Mutating a minibinder against a Cytophagales DUF2911 domain-containing protein

Target sequence: MNQLTTVFLIFLFSSTLNVFAQEAVTPRLSPLEVKTVKNEDSYVKVTYSRPHKRDRIIFGDLVPYGKVWRLGANEATEITITEDIKMAGRDLEAGTYSLFAIPQEDKWTIIVNKELGLWGAYNYNKENDLMRFDVPTSETKETWEAFTIDFEQRQDKTYMTMSWDKTKVSIPIDFQISE

Starting binder: DKIAELKKLDFRSPEYQKLAIEIMKETVDEYKKRGIKPTRKLFQAFDDIMERGGIKEDEEIEKIFKKMAQ

Folding the sequences together gives this model.
Amino acid sequence: MNQLTTVFLIFLFSSTLNVFAQEAVTPRLSPLEVKTVKNEDSYVKVTYSRPHKRDRIIFGDLVPYGKVWRLGANEATEITITEDIKMAGRDLEAGTYSLFAIPQEDKWTIIVNKELGLWGAYNYNKENDLMRFDVPTSETKETWEAFTIDFEQRQDKTYMTMSWDKTKVSIPIDFQISE
Amino acid sequence: DKIAELKKLDFRSPEYQKLAIEIMKETVDEYKKRGIKPTRKLFQAFDDIMERGGIKEDEEIEKIFKKMAQ
């Protein structure tokens, strides 16, 4: 391949990237979201992209059962914890982690993983898993159009909730008590 | 060329989906051939096309993304 052919091919790929870049000038179809909760000196932050259902079937179709899912769109979901906590009864040290799930019809397996900066779950590596635990699903009355991670406080307990379509999971978060 | 043809198609049509996937595959193959590392901007552009067109990720598309992420 001569230099003229090489330069021409590079120019073609640059044009392709420009077309896609013009498409991406508009706001993301799955907007980036940051959710936080604070308890005394403990701060928890989740950063994720929020896909929308539209006319699609979500769990069991768009999001297959039994496969690792990025808990959102685009980049893998990440959680930052400023003080040690318990997540679903398990000790989790302060730090930043990726979150994944393996959805099943009646439960999700939640995965906390040490590797950061991942796009989707394409390079997910089980060897970097810190913990896995199951949480049961529940059915919501209303359809959640956008995948939503939020924090609910119920009496003296905090839950990290994840809702999309008619499926919801609740993950108990126990903050370290300072007395 | 394929890029000009893509711009003419309805982005929700099967024709758009087929051509978009073909372009994505060729782009990734050329990046690998030349040793060019895909950027997050390219990942975002591919995801935007998938989501805008309602393109369901199948085994072929998963291979494209895995190859891009290597």

Every structure and binding outcome here is a computational prediction, not a measurement.

Variant 1. L6G and E51H replace a leucine that grazes target F20 and a glutamate that contacts target L29 and S30 and salt-bridges R54. Benchmarked against the starting design, this variant ranks far lower for predicted binding and is dropped. No reliable pose emerges. Histidine cannot supply the negative charge that R54 pairs with, and glycine may loosen helix 1; either could be responsible.

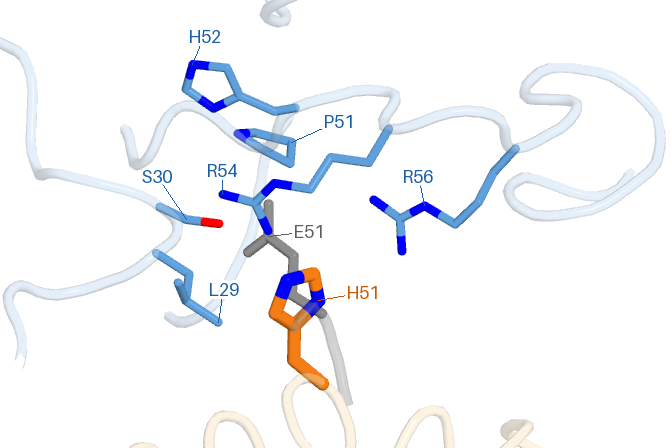
E51H near target L29, S30 and R54, with the old side chain gray, the new one orange and target residues blue. The close-ups each come from a single predicted structure, whose polar contacts are dashed; the description keeps to bonds found in a majority of the models.

Variant 2. R52K and F65R change an arginine that salt-bridges target E23 and lies against L29, and a phenylalanine resting on target Y122. Predicted binding stays about the same, so the starting design stands. K52 only brushes L29, while R65 hydrogen-bonds to Y122 but sits near the like-charged target R70. The pose shifts, and extra packing on target F20 may offset the lost salt bridges, including binder R40's to target E75.

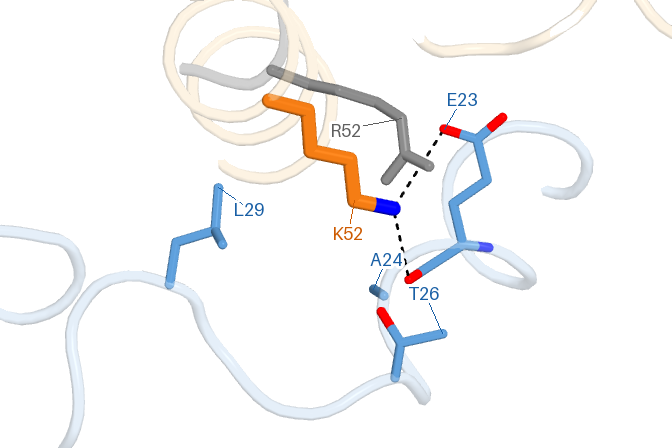
R52K near target E23 and L29.

Variant 3. F43M, D48N and A69L alter positions that respectively pack on target W119, graze A24 and L29, and make a backbone hydrogen bond with N123. The result is likely a better binder, and all three carry forward. M43 still meets W119, N48 hydrogen-bonds to the backbone of E23, and L69 covers W119 and Y122. Binder E57 also gains a salt bridge to target R70. Burying more aromatic surface and removing a negative charge near E23 could both help.

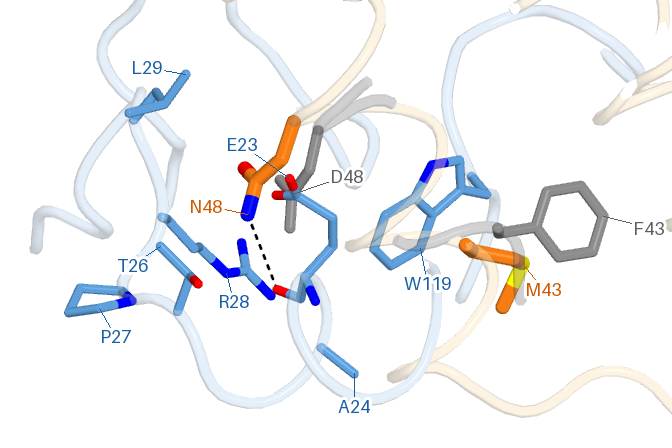
D48N and F43M with target E23, R28, L29 and W119.

Variant 4. D47E, E51K and R52H target charged residues of binder helix 3. D47 salt-bridges target R70 and hydrogen-bonds to N74 and W119, while E51 and R52 pair with target R54 and E23. Introducing these mutations sharply lowers predicted affinity, and they are discarded. The model finds no dependable pose. Placing a positive lysine where an acid met R54 is a plausible cause, though the other changes may contribute.

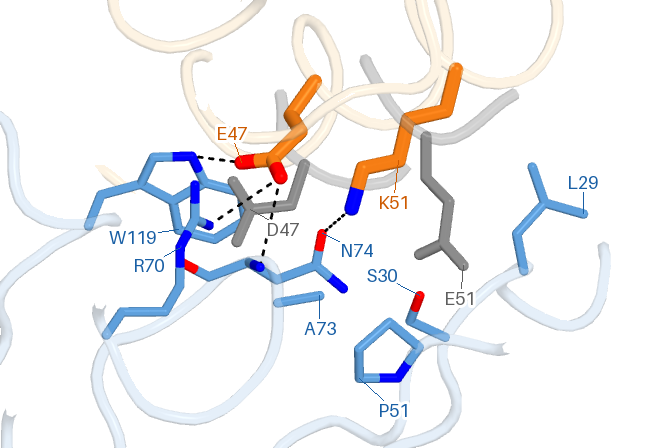
E51K and D47E with target L29, S30, R70, N74 and W119.

Variant 5. R34F, M43F and F46I change residues lying against target F13, W119 and F20, respectively. Compared with the best design so far, the variant ranks far lower for predicted binding and is not kept. F34 meets target F8 and L9 instead, F43 stays on W119, and I46 has no stable contact. Losing the aromatic partner of F20 may matter, as may the rearranged packing along binder helix 2.

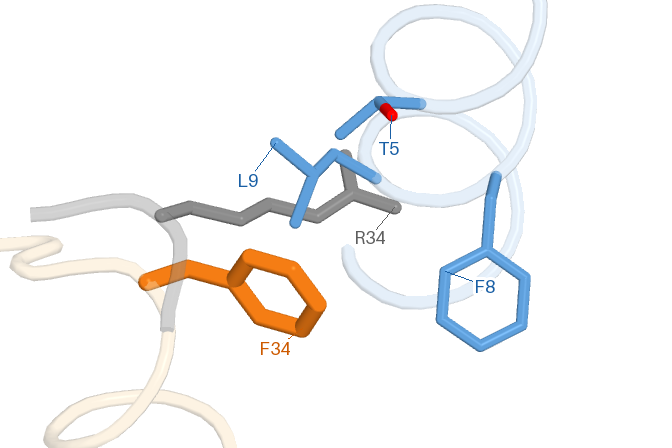
R34F near target T5, F8 and L9, with the old binder overlaid on the new pose.

Variant 6. D47Y, I49K and E57Q replace both acids paired with target R70, plus an isoleucine packed against target F20 and E23. Predicted binding goes down steeply, and the mutations are dropped. No pose is modelled with confidence. R70 is left without either charge partner and a lysine takes a hydrophobic spot, a combination that probably suits this surface poorly.

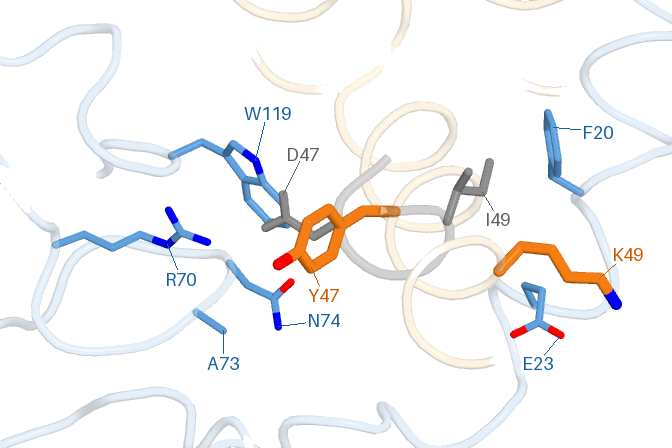
D47Y and I49K with target F20, E23, R70, N74 and W119.

Variant 7. D1N changes a terminal residue with no lasting target contact, and I23L changes one resting on target F20. With both, the binder is likely better than the best design so far, and both are kept. N1 remains uninvolved, L23 holds onto F20, and neighboring binder M24 now joins it. Leucine generally suits helices better than isoleucine and may improve the fit around this ring.

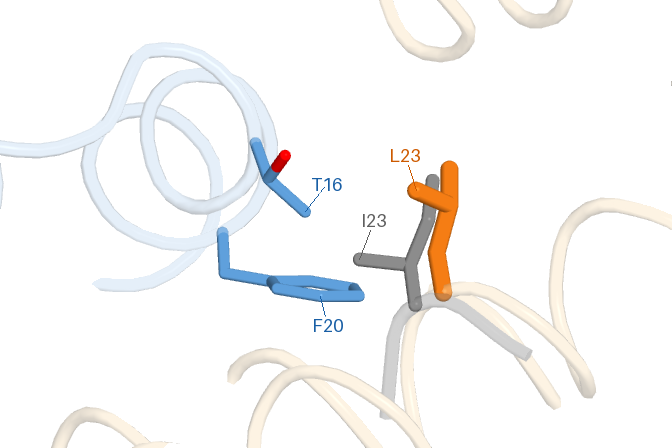
I23L beside target T16 and F20.

Variant 8. T27S, R40Q and F65V shorten side chains at separate sites: T27 touches target F20, R40 salt-bridges E75 and lies on W119, and F65 covers W119 and Y122. Introducing them greatly lowers predicted affinity, so they are set aside. S27 still reaches F20, but Q40 only skims E75 and V65 retains just Y122. Binder E62 also loses its salt bridge to target K67. Lost charge pairing and less cover over W119 are the likely costs.

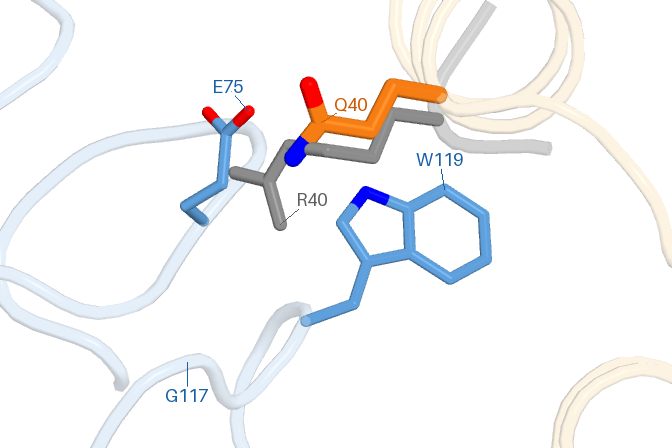
R40Q near target E75, G117 and W119.

Variant 9. N48M and E57L swap polar side chains for hydrophobic ones. N48 touches target E23 and hydrogen-bonds to the L29 backbone; E57 salt-bridges target R70 and hydrogen-bonds to Y122. Against the best design so far, this variant ranks far lower for predicted binding and is discarded. Its placement on the target is uncertain. Neither new side chain can reproduce those polar bonds, which may explain the drop.

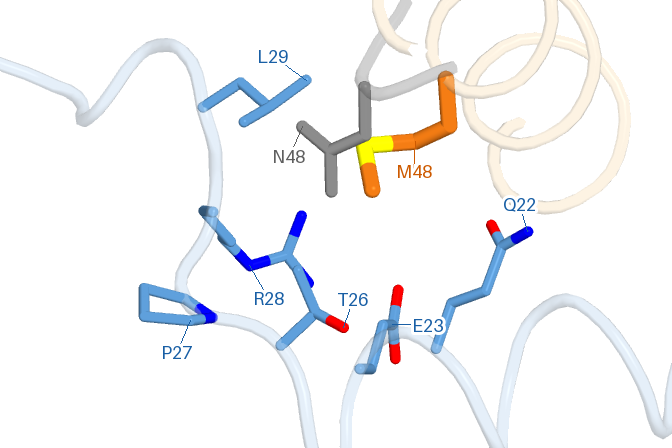
N48M near target E23, P27, R28 and L29.

Variant 10. I3A, R12K and Y31A change residues that respectively pack on target S15, T16 and V19, salt-bridge D55, and touch L17. Predicted binding goes up, and all three carry forward. A3 keeps only V19, K12 preserves the salt bridge, and A31 makes no consistent contact. The contacts do not explain the gain, but the bulky side chains at 3 and 31 appear dispensable.

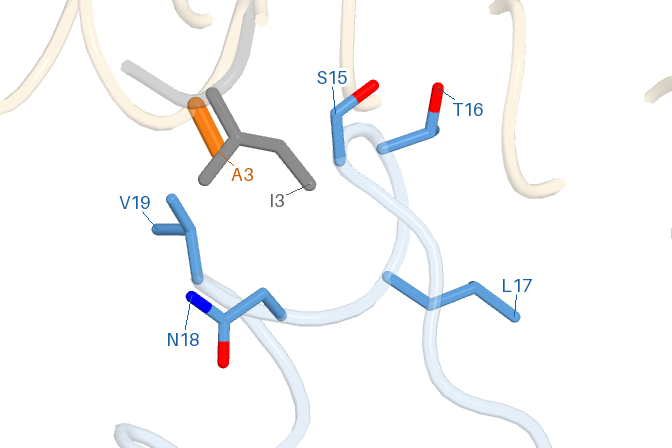
I3A near target S15, T16 and V19.

Variant 11. E57I and F65I replace the glutamate bonded to target R70 and Y122 and the phenylalanine spanning target W119 and Y122. This is likely a poorer binder than the best design so far and is not kept. Both isoleucines pack on Y122, but the polar bonds from 57 and the W119 contact from 65 disappear. Hydrophobic contact with Y122 seems insufficient compensation.

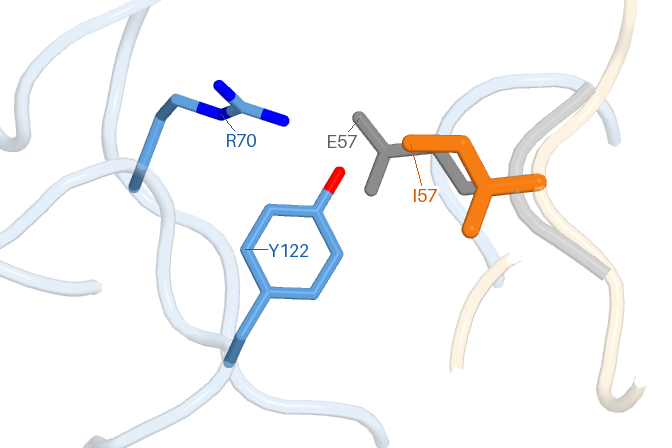
E57I beside target R70 and Y122.

Variant 12. L6Y and G53S alter a leucine that now just brushes target V19 and a glycine with no regular target contact. Introducing them raises predicted affinity, and both are retained. Y6 packs against V19, which binder A3 no longer touches, while S53 stays out of contact. The larger ring may reach V19 more effectively, and serine may steady helix 3; their effects are not separated.

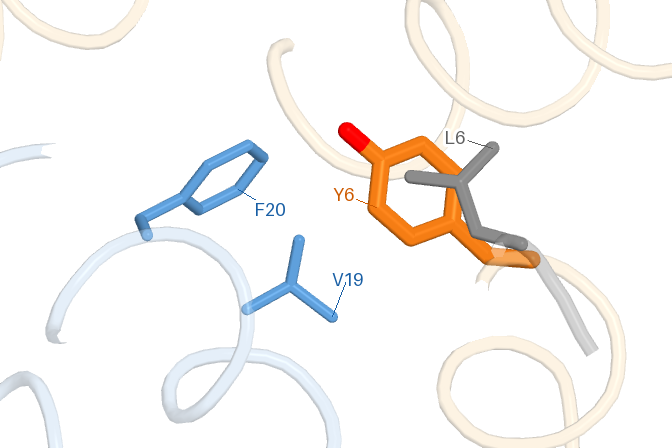
L6Y beside target V19 and F20.

Variant 13. K7R, L42A and A45G change residues that respectively graze target V19, lie against F20, and pack on E23 and A24. Benchmarked against the best design so far, the variant ranks lower for predicted binding and is dropped. R7 still only grazes V19, A42 leaves F20, and G45 scarcely reaches its partners. The smaller side chains probably leave gaps against the target helix, and glycine may weaken binder helix 3.

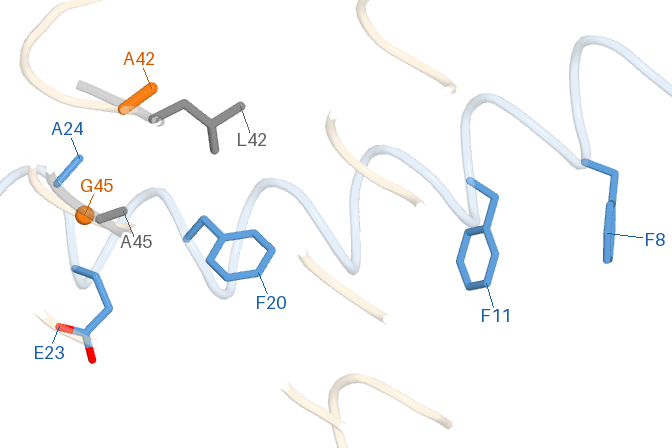
A45G and L42A near target F20, E23 and A24.

Variant 14. N48F and K56N replace an asparagine now hydrogen-bonded to target E23 and the P27 and L29 backbone, and a lysine that salt-bridges target D61 and touches L62. Predicted binding goes down, so neither is kept. F48 packs on E23, T26 and L29 without hydrogen bonding, and N56 meets D61 through a hydrogen bond instead. Exposed target backbone likely prefers a polar partner, and the lost charge may add to the cost.

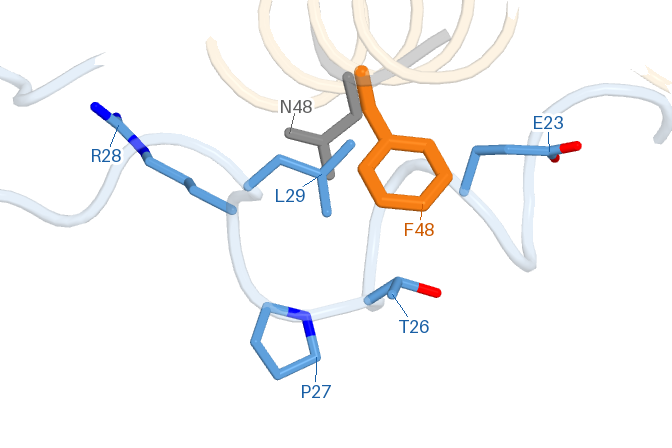
N48F near target E23, T26, P27 and L29.

Variant 15. A20S, E26P and T27I all fall in binder helix 2, where A20 skims target F20, E26 skims T16, and T27 packs on L17 and F20. The result is likely a much poorer binder and is discarded. S20 still skims F20, P26 loses contact, and I27 meets target F13 and F20. Binder N48 also lets go of target E23. Proline lacks the backbone NH a helix needs, making distortion a reasonable suspect.

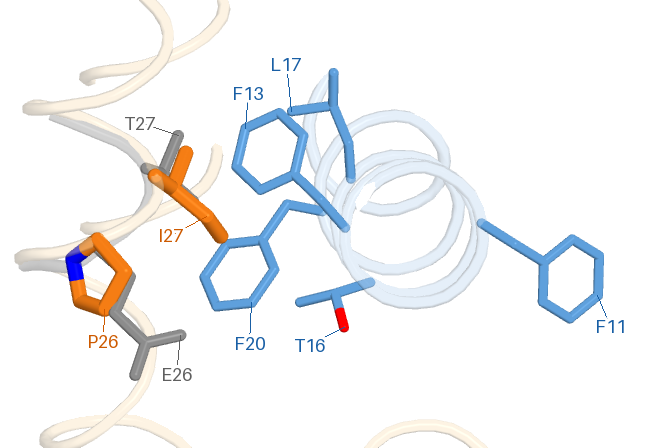
T27I and E26P near target F13, T16, L17 and F20.

Variant 16. M43F, D47E and N48D change the methionine on target W119, the aspartate bonded to R70, N74 and W119, and the asparagine linking E23 with the P27 and L29 backbone. Introducing them lowers predicted affinity, and they are dropped. F43 keeps W119, and E47 keeps its bonds to R70 and W119 but loses the hydrogen bond to N74. D48 retains the L29 bond but releases P27 and E23. Aspartate lacks asparagine's donor group and may repel E23.

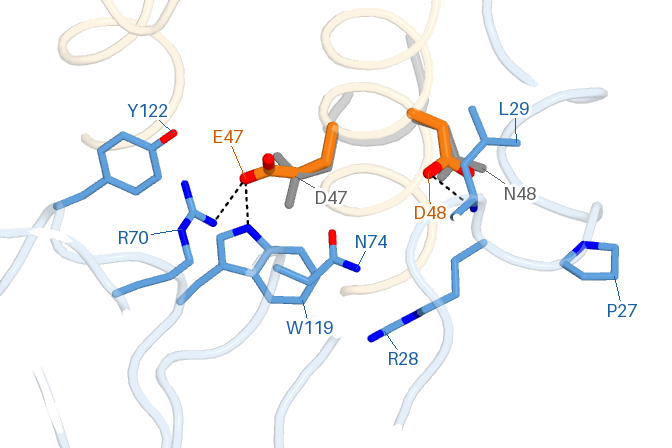
N48D and D47E with target P27, L29, R70, N74 and W119.

Variant 17. A45L, F46Y and E57Q alter residues that respectively touch target E23 and A24, rest on F20, and bond to R70 and Y122. The variant ranks below the best design so far for predicted binding and is not kept. L45 and Y46 both contact F20, while binder T27 and L42 lose it, suggesting crowding. Q57 preserves the hydrogen bond to Y122 but not the R70 salt bridge, another likely cost.

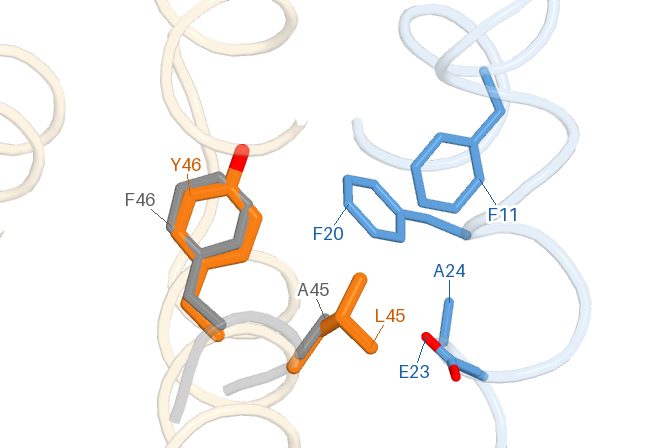
A45L and F46Y near target F20, E23 and A24.

Variant 18. M24F, Q44N and E57H replace a methionine on target F20, a glutamine that hydrogen-bonds to R28 and packs on W119, and the glutamate paired with R70 and Y122. Predicted binding falls sharply, and the mutations are dropped. F24 stays on F20, the shorter N44 touches R28 and W119 without its hydrogen bond, and H57 bonds only to Y122. The missing polar links to both target arginines probably contribute.

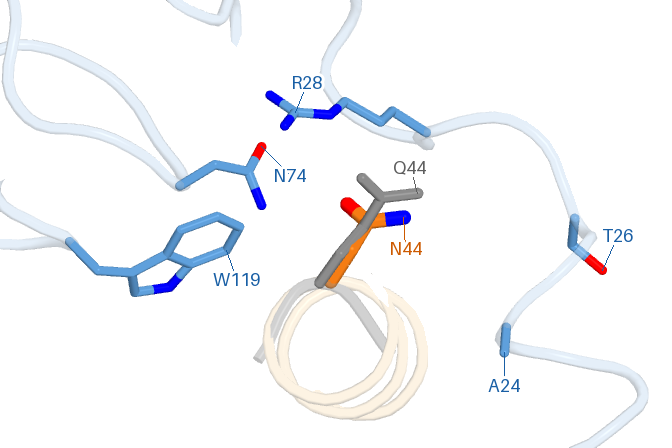
Q44N near target R28, N74 and W119.

The best design overall is variant 12, carrying D1N, I3A, L6Y, R12K, I23L, Y31A, F43M, D48N, G53S and A69L. Its interface is confidently modelled, and it is predicted to bind far better than the starting design.

Final binder: NKAAEYKKLDFKSPEYQKLAIELMKETVDEAKKRGIKPTRKLMQAFDNIMERSGIKEDEEIEKIFKKMLQ

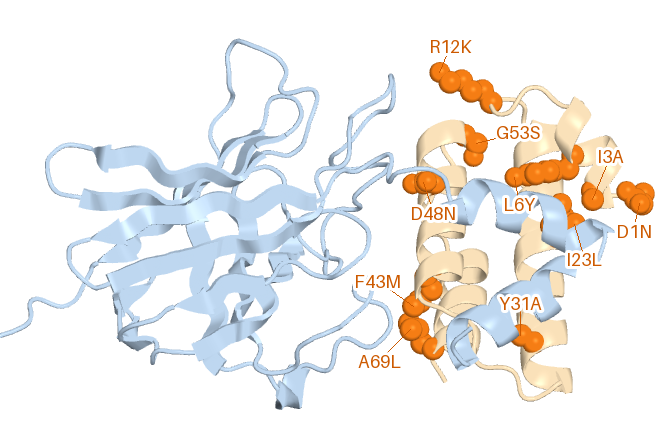
The final complex, with the target pale blue, the binder pale orange and side chains that differ from the start as orange spheres.

The predictions favor hydrophobic cover over two aromatic sites on this target. Binder L23, M24, T27, L42, F46 and I49 surround target F20, with Y6 on nearby V19 and a small A45 against E23 and A24. Binder M43, F65 and L69 cover the site formed by target W119 and Y122.

Around these sites, they favor matched charges: binder D47 and E57 for target R70, E51 for R54, E62 for K67, R40 for E75 and K56 for D61. Binder Q44 offers target R28 a hydrogen bond, and N48 supplies a neutral amide for target E23 and the adjoining loop backbone. Positions 52 and 65 show some latitude, since lysine and arginine together leave predicted binding about level.

The predictions disfavor replacing the acids at 47, 51 and 57, hydrophobic or acidic residues at 48, small branched residues at 65, and new glycines or prolines within helices. Every variant changes several residues, so these preferences are inferred from combinations, with the most repeated support for glutamate at 57.